# Reading an antibody interface with a YCII-related protein

The target is a YCII-related domain-containing protein from Gammaproteobacteria: MAQFLMIMLEGDSVGDWATYVNSLAEQGRLRGGSSLGNGIRLTKGNADQPCNATGFIRVEASSLEDARSLLRGNPLFEGGGVIELLEELPG

The starting binder is an antibody Fv: VH: EVQLQQSGTVLARPGASVKMSCEASGYSIRSYEFHWVKQRPGQGLEWIGAINPKNGKTSYIQKFKGKAKLTAVTSTTSVYMELSSLTNEDSAVYYCTLADYFRQEIYWGQGTLVTVSA VL: EIVLTQSPVTLSVTPGDSVSLSCRASRDVRRGLHWFQQTSHESPRLLIKYADQLDSGIPSRFSGSGSGTDFTLSINSVETEDFGMYFCQQFKTKPYTFGGGTKLEIK

The two are predicted to dock like this:
Amino acid sequence: MAQFLMIMLEGDSVGDWATYVNSLAEQGRLRGGSSLGNGIRLTKGNADQPCNATGFIRVEASSLEDARSLLRGNPLFEGGGVIELLEELPG
Amino acid sequence: EVQLQQSGTVLARPGASVKMSCEASGYSIRSYEFHWVKQRPGQGLEWIGAINPKNGKTSYIQKFKGKAKLTAVTSTTSVYMELSSLTNEDSAVYYCTLADYFRQEIYWGQGTLVTVSA
Amino acid sequence: EIVLTQSPVTLSVTPGDSVSLSCRASRDVRRGLHWFQQTSHESPRLLIKYADQLDSGIPSRFSGSGSGTDFTLSINSVETEDFGMYFCQQFKTKPYTFGGGTKLEIK
């Protein structure tokens, strides 16, 4: 089992975040997360750009494909929003 | 960190209404839900209801339907609870809480004391 | 509505004792249960989330266990700041509900 980050970018949400996150906890897959506030994207010599990330949820899964299946019911994903799903490599 | 600031103490007469507020600071509202909780002196906690300030969706426990009304202001740093037809049974501290589903945290305001007396 | 029954209602102990507090749900809530602590006249705070996960900043002497309908909060070696009220809350199904609370008091 490995850990994966679901990074929620902006978009419309469908459904209920409480229901989704509770279902991850009930499956024993929930491993933390955080809400992200206003952010900026910085490139030396360029104007600041807005950052789209709104938060992340950490999940435990056996593979990227298994982690992908955990997006079922995610309100942002089901609303057509953008999720970046990345393996968090062990140290 | 996240701070929830609630409005001040209310002294009211039976039959009146009161509207109290809860303001979150230090946070952008993305996946939060505000909840309200009643605690009479020396007693336990009673869940009143919840509001999703992004879409205005509410839910209430049956005891408080028609008694409490939850509202939110545009884009969601403040929510309100109005209690109507006040009686002595409404004298309590009322807490707002903020559920952050990404962080898996619950934050509590300092409470608003409501005292109803003839 | 799901009823949560906490026991005992009051628990009198000496600092250094270890204790267990019970919360029983009228229906299966799986792991949808939090524990809150309320000391003094302050607002409650989250102690244990999802039945057994320690919230950030909570001392390791606290632990939670259980799923379904029977849940336990344990305090290993009670300290003086631990005296106060402890509440369980289910969040499996709205409306959410709280238990009646357990008062942990000094002997």

The site spans a target helix running from Trp17 to Glu26, strands carrying Met8, Gly32 to Ser35 and Thr54 to Ile57, and neighboring loops. The heavy chain's CDR-H3 lies across helix and strands, while the light chain mainly meets the helix. Antibody residues are marked heavy or light and numbered sequentially along each chain.

Every structure and effect on binding described here is computed, not measured. Each variant is built on and compared with the baseline, the best design so far.

## 1. Heavy Phe102Lys and heavy Arg103Asn

This variant is strongly disfavored by the calculation. In the baseline, heavy Phe102 nestles among target Met8, Trp17, Ile57 and nearby strand residues, pairing its backbone with target Ser34, to which heavy Arg103 also hydrogen-bonds. The variant has no reliable pose, so its contacts are unknown. Putting a charged lysine in a largely nonpolar pocket is a plausible cause.

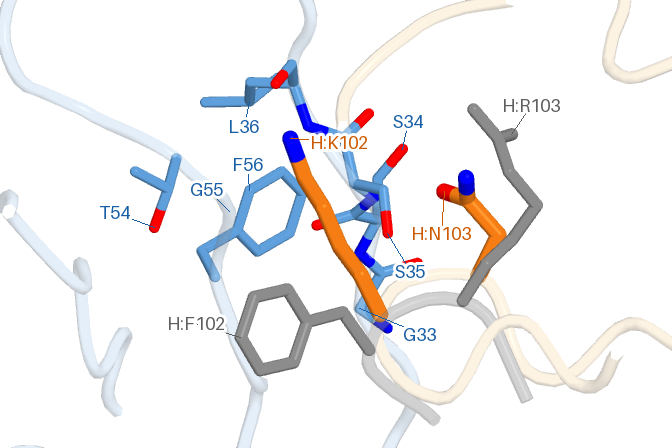
Heavy Phe102Lys and Arg103Asn laid onto the baseline pose near target Ser34, Ser35 and Thr54, with old side chains gray, new ones orange and target residues blue. These views use one predicted model apiece and draw its polar contacts as dashes; only those that persist from model to model count as bonds in the text.

## 2. Heavy Ser31Gly and heavy Asp100Arg

These mutations are predicted to be very damaging, and the model cannot place the antibody with confidence. Heavy Ser31 normally rests on target Trp17, and heavy Asp100 hydrogen-bonds to target Ser35. Arginine is much longer than aspartate and donates hydrogen bonds instead of accepting them, so it may fit poorly here.

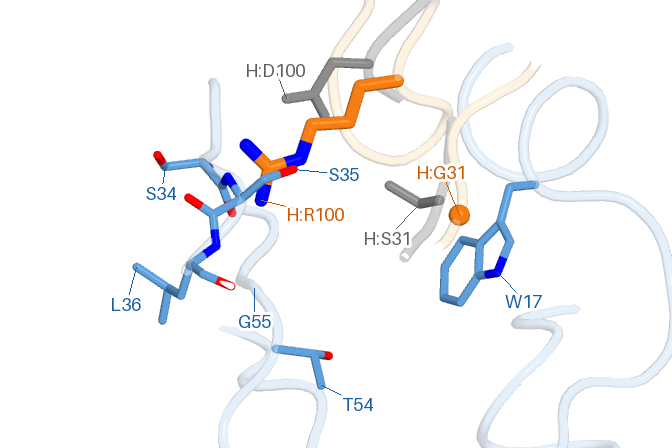
Heavy Ser31Gly and Asp100Arg laid onto the baseline pose near target Trp17 and Ser35.

## 3. Heavy Arg30Phe and light Lys94Arg

The calculation favors this pair, which becomes the baseline. In CDR-H1, heavy Phe30 keeps the arginine's contact with target Thr54 and adds packing against target Glu10. Light Arg94 only grazes target Ala18, where the lysine had no stable contact. The ring's broad nonpolar face may explain the gain, though neither mutation is tested alone.

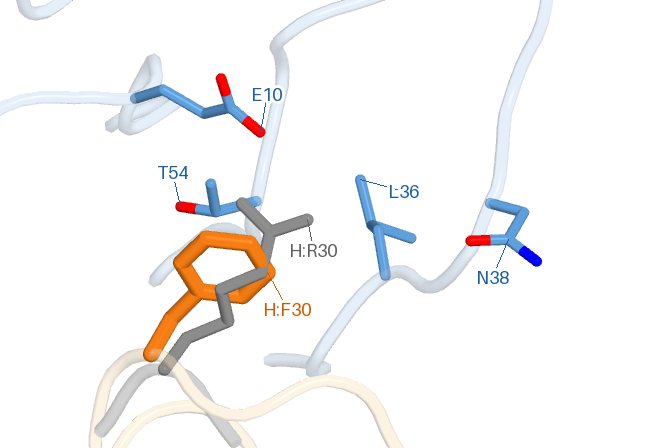
Heavy Arg30Phe beside target Glu10, Leu36 and Thr54.

## 4. Heavy Gln104Met and light Phe91Trp

This combination is predicted to be damaging. Heavy Met104 still touches target Leu30 but loses the glutamine's packing and hydrogen bond at target Gly32. In CDR-L3, light Trp91 keeps a backbone hydrogen bond to target Asn22 but no longer packs against it. Heavy Phe102 gains some contacts, yet heavy Ser31 and Tyr101 leave target Trp17 and heavy Asp100 releases target Ser35, suggesting a wider disturbance.

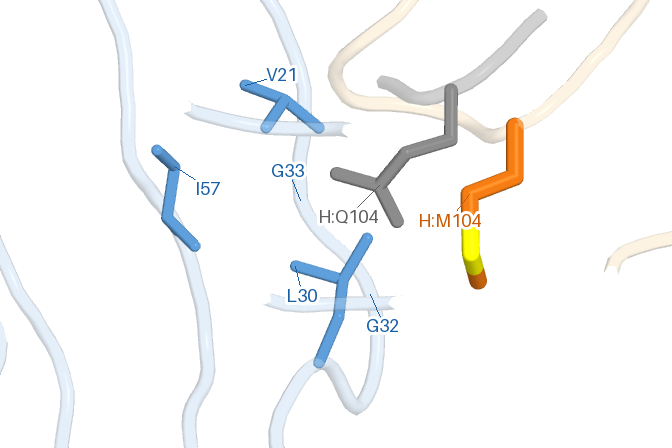
Heavy Gln104Met near target Val21, Leu30 and Gly32.

## 5. Heavy Tyr101Phe and heavy Gln104Trp

The calculation weighs heavily against this variant. Heavy Phe101 covers target Trp17 and Ala18 just as tyrosine does. Heavy Trp104 keeps target Leu30 and reaches Val21 and Ala25, but gives up Gly32, while light Tyr50 loses target Leu30. The bulky indole may crowd its neighbors, although the missing tyrosine hydroxyl could also matter.

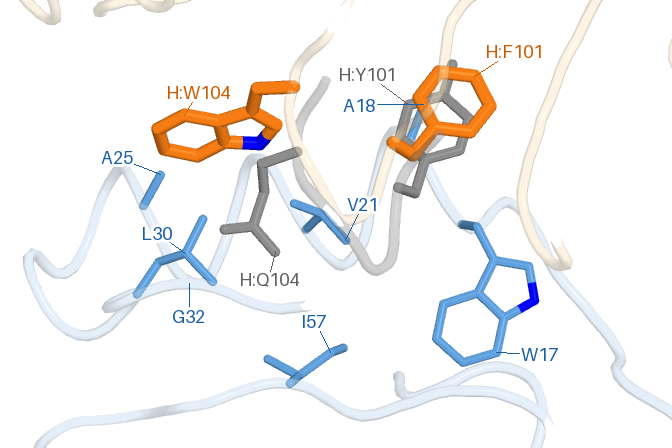
Heavy Gln104Trp and Tyr101Phe among target Trp17, Ala18, Val21, Ala25 and Leu30.

## 6. Heavy Asp100Tyr and light Arg30Glu

A large loss is predicted for this pair, with no dependable pose. The mutations remove both the aspartate that bonds to target Ser35 and the CDR-L1 arginine that forms a salt bridge with target Glu26. Light Glu30 would bring like charges together, and heavy Tyr100 may be too large; either could be responsible.

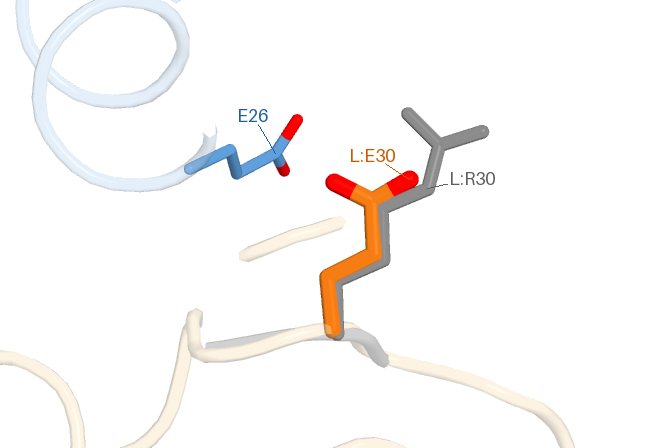
Light Arg30Glu laid onto the baseline pose opposite target Glu26.

## 7. Heavy Lys54Leu and light Tyr96Val

This variant is sharply disfavored by the calculation. Heavy Lys54, in CDR-H2, only brushes target Gly11 and Ser13, and light Tyr96 only brushes target Ala18 and Asn22. Neither replacement makes steady contact. Such faint contacts hardly explain the loss. The effect may be indirect, since heavy Phe102, heavy Gln104 and light Tyr50 each lose an interaction.

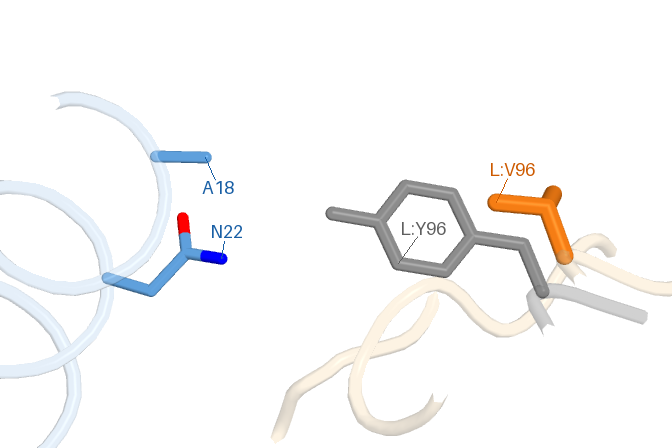
Light Tyr96Val near target Ala18 and Asn22.

## 8. Heavy Phe30His and heavy Ser31Thr

The pair is disfavored by the calculation. Heavy His30 stays on target Thr54 and hydrogen-bonds to the backbone of target Leu36, but drops the packing against target Glu10. Heavy Thr31 touches target Trp17 as serine does. The new bond may not repay the loss of nonpolar surface, or threonine's branch may strain the loop.

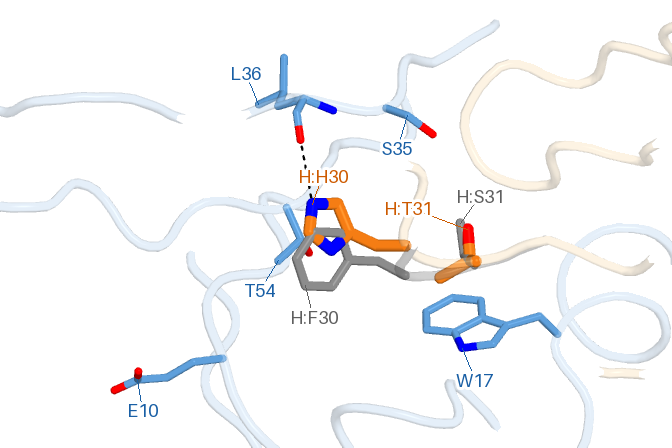
Heavy Phe30His and Ser31Thr near target Glu10, Trp17, Leu36 and Thr54.

## 9. Heavy Tyr101Ile and heavy Phe102Val

These mutations are predicted to be severely damaging. Heavy Ile101 moves off target Trp17 onto Ala18 and Val21. Heavy Val102 touches only target Val21, Gly33 and Ile57, without the backbone bond to Ser34. The antibody shifts, making new CDR-H1 contacts but breaking the bond from heavy Asp100 to target Ser35. Small branched side chains apparently cannot fill the space the rings occupy.

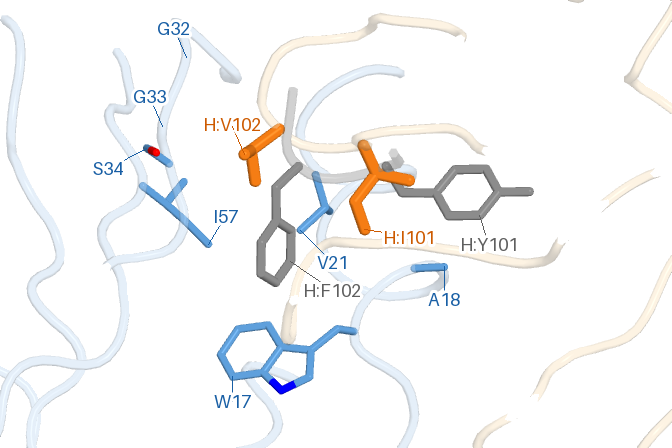
Heavy Phe102Val and Tyr101Ile near target Trp17, Val21 and Ile57, with the old binder laid onto the new pose.

## 10. Heavy Tyr27Val and light Tyr96Leu

This pair is predicted to be tolerated, with no clear gain, so the baseline stays. Light contacts from heavy Tyr27 to target Ser35, and from light Tyr96 to target Ala18 and Asn22, disappear. Elsewhere, light Gln53 and Lys92 gain polar interactions while heavy Arg103 loses its hydrogen bond. Light position 96 thus seems not to need a ring, which points to valine in particular, or to heavy Lys54Leu, in variant 7.

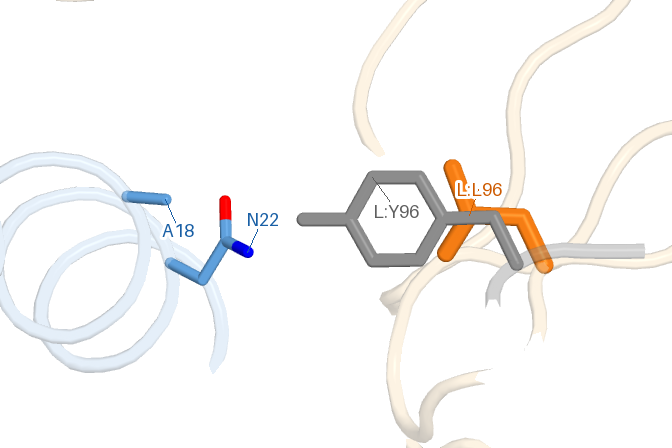
Light Tyr96Leu near target Ala18 and Asn22.

## 11. Heavy Ser31Gly and heavy Arg103Ser

This variant is predicted to be advantageous, and both mutations join the baseline. Direct contact actually shrinks: heavy Gly31 just skims target Trp17, and heavy Ser103 lies loosely along target Gly33 to Ser35, without the arginine's hydrogen bond. Meanwhile, heavy Tyr27 reaches target Gly37 and light Lys92 forms a salt bridge with target Glu26. Smaller residues may let the loops settle better. The result also makes heavy Asp100Arg the likelier problem in variant 2.

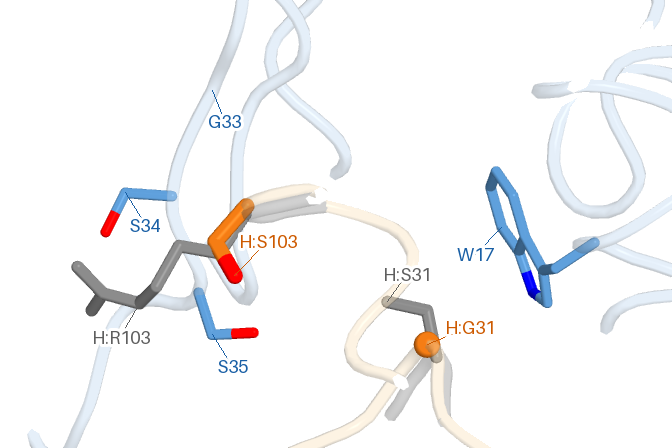
Heavy Arg103Ser and Ser31Gly near target Trp17, Gly33, Ser34 and Ser35.

## 12. Heavy Tyr101Val and light Arg30Ser

The calculation strongly disfavors this combination. Heavy Val101 still touches target Trp17 and Ala18, and light Ser30 still touches target Glu26, though without a salt bridge. Heavy Phe102, however, loses target Thr54 and its backbone bond to target Ser34. Heavy Tyr101 may therefore help hold its neighbor in place.

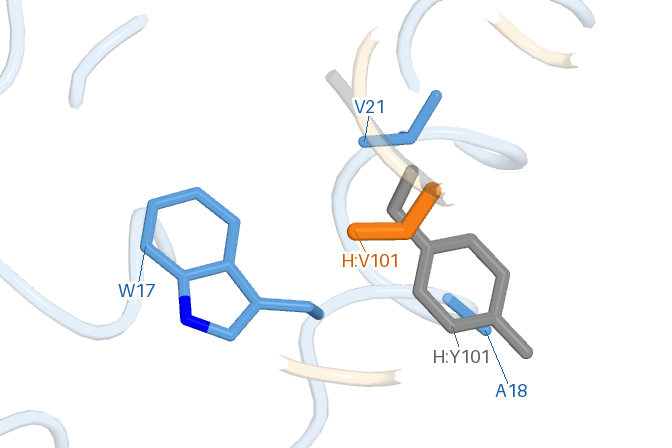
Heavy Tyr101Val against target Trp17, Ala18 and Val21.

## 13. Heavy Tyr101Ile and light Phe91Tyr

The predicted effect is highly damaging. Heavy Ile101 keeps target Trp17 but trades Ala18 for Val21, and heavy Phe102 again leaves target Thr54. Light Tyr91, like tryptophan before it, retains the backbone bond to target Asn22 but loses the packing. Both positions may be sensitive to shape, though their effects cannot be separated.

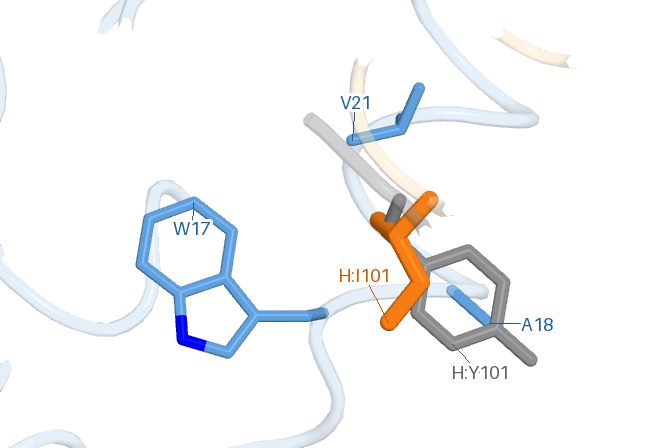
Heavy Tyr101Ile against target Trp17, Ala18 and Val21.

## 14. Heavy Phe102Val and heavy Gln104Trp

This variant is heavily disfavored by the calculation and yields no trustworthy pose. It removes the ring from the pocket around target Met8, Trp17 and Ile57, and adds bulk where heavy Gln104 meets target Leu30 and Gly32. Underfilling one space while overfilling another would fit the earlier results for these mutations.

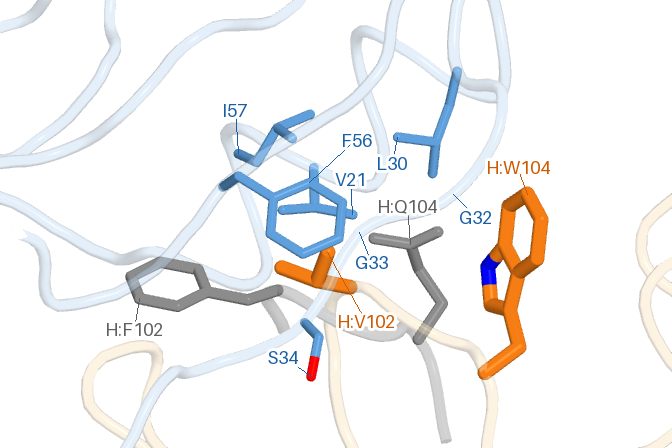
Heavy Phe102Val and Gln104Trp laid onto the baseline pose near target Leu30, Gly32, Ser34 and Ile57.

## 15. Heavy Phe30Ile and heavy Gln104Met

The calculation finds this pair about neutral, and it is not carried forward. Heavy Phe30 rests on target Thr54 in this baseline; isoleucine adds target Glu10 and Trp17, also bonding to the latter through its own backbone. Heavy Met104 keeps target Leu30 and Gly32 and adds Val21. Extra contacts evidently need not bring a gain. Methionine's acceptance here casts suspicion on light Phe91Trp in variant 4.

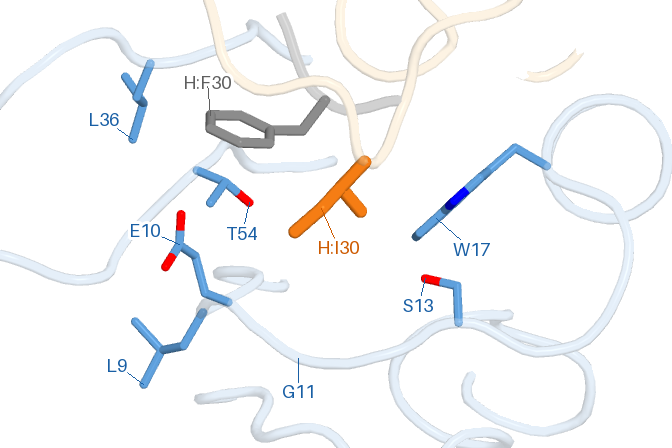
Heavy Phe30Ile near target Glu10, Trp17 and Thr54.

## 16. Heavy Phe102Tyr and light Tyr50Ser

These mutations are predicted to be very damaging. Heavy Tyr102 keeps target Ile57 but loses Met8, Trp17, Thr54, Gly55 and the backbone bond to Ser34. In CDR-L2, light Ser50 scarcely reaches target Ala25, where tyrosine covers Asn22, Ala25 and Leu30. The antibody shifts. The pocket may lack room for a hydroxyl, and losing the light-chain ring probably removes support.

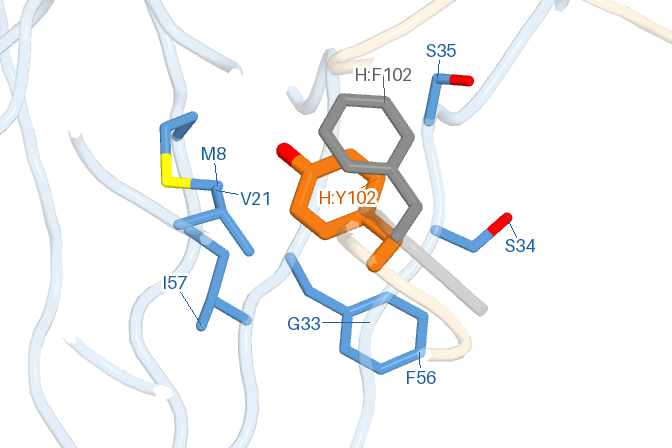
Heavy Phe102Tyr near target Met8, Val21, Ser34 and Ile57, with the old binder laid onto the new pose.

## 17. Light Arg30Ser and light Gly32Leu

The calculation favors this variant, making it the baseline. Light Ser30 replaces the salt bridge to target Glu26 with a hydrogen bond. Light Leu32 packs against target Asn22 and Glu26, where glycine made no steady contact, and light Arg31 now meets target Ala25. Leucine plausibly fills a gap beside the helix. Since light Ser30 is acceptable here, heavy Tyr101Val looks the likelier problem in variant 12.

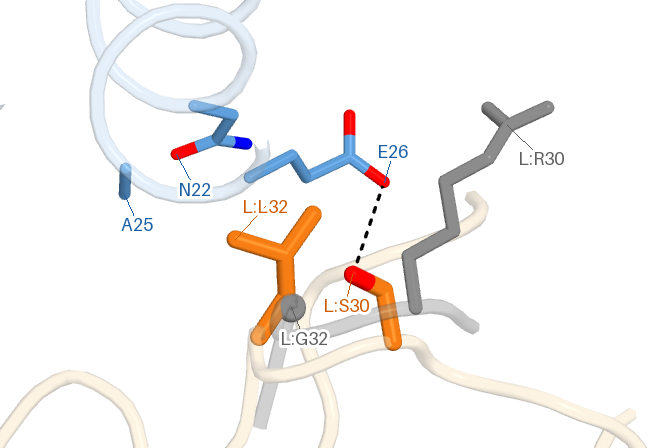
Light Arg30Ser and Gly32Leu against target Asn22, Ala25 and Glu26.

## The resulting design

Variant 17 is the best overall: VH: EVQLQQSGTVLARPGASVKMSCEASGYSIFGYEFHWVKQRPGQGLEWIGAINPKNGKTSYIQKFKGKAKLTAVTSTTSVYMELSSLTNEDSAVYYCTLADYFSQEIYWGQGTLVTVSA VL: EIVLTQSPVTLSVTPGDSVSLSCRASRDVSRLLHWFQQTSHESPRLLIKYADQLDSGIPSRFSGSGSGTDFTLSINSVETEDFGMYFCQQFKTRPYTFGGGTKLEIK

It carries heavy Arg30Phe, Ser31Gly and Arg103Ser with light Arg30Ser, Gly32Leu and Lys94Arg. The calculation favors it strongly over the start and models its interface with confidence.

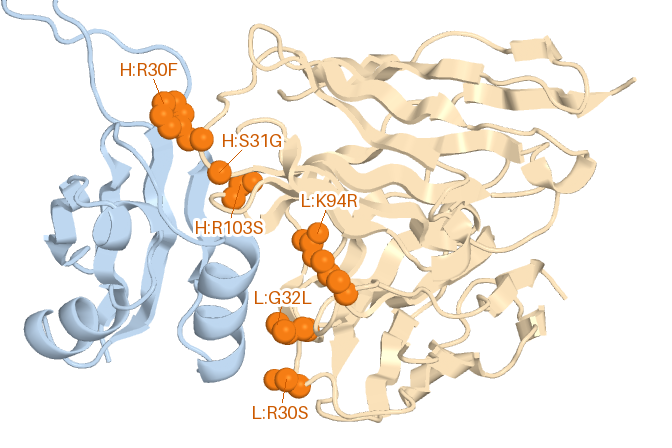
The final complex, with the target pale blue, the binder pale orange and side chains that differ from the start as orange spheres.

## What this target wants from a binder

Because mutations come in pairs, preferences at single positions are inferences. The predictions favor a CDR-H3 core with heavy Phe102 in the pocket around target Met8, Trp17 and Ile57, its backbone bonded to target Ser34. Beside it, they favor heavy Tyr101 over target Trp17 and Ala18, and heavy Asp100 bonded to target Ser35. Every variant altering these residues fares much worse.

Around that core, the predictions favor a nonpolar residue at heavy 30 against target Thr54, small residues at heavy 31 and 103, and a slender glutamine or methionine at heavy 104. Along the helix, they favor light Tyr50, Phe91 and Leu32 for packing, with light Ser30 and Lys92 as polar partners for target Glu26.

The predictions argue against charge, a hydroxyl or a smaller side chain at heavy 102, branched residues at heavy 101, and bulk at heavy 100 or 104. Larger rings at light 91 and an acid facing target Glu26 also appear only in disfavored variants.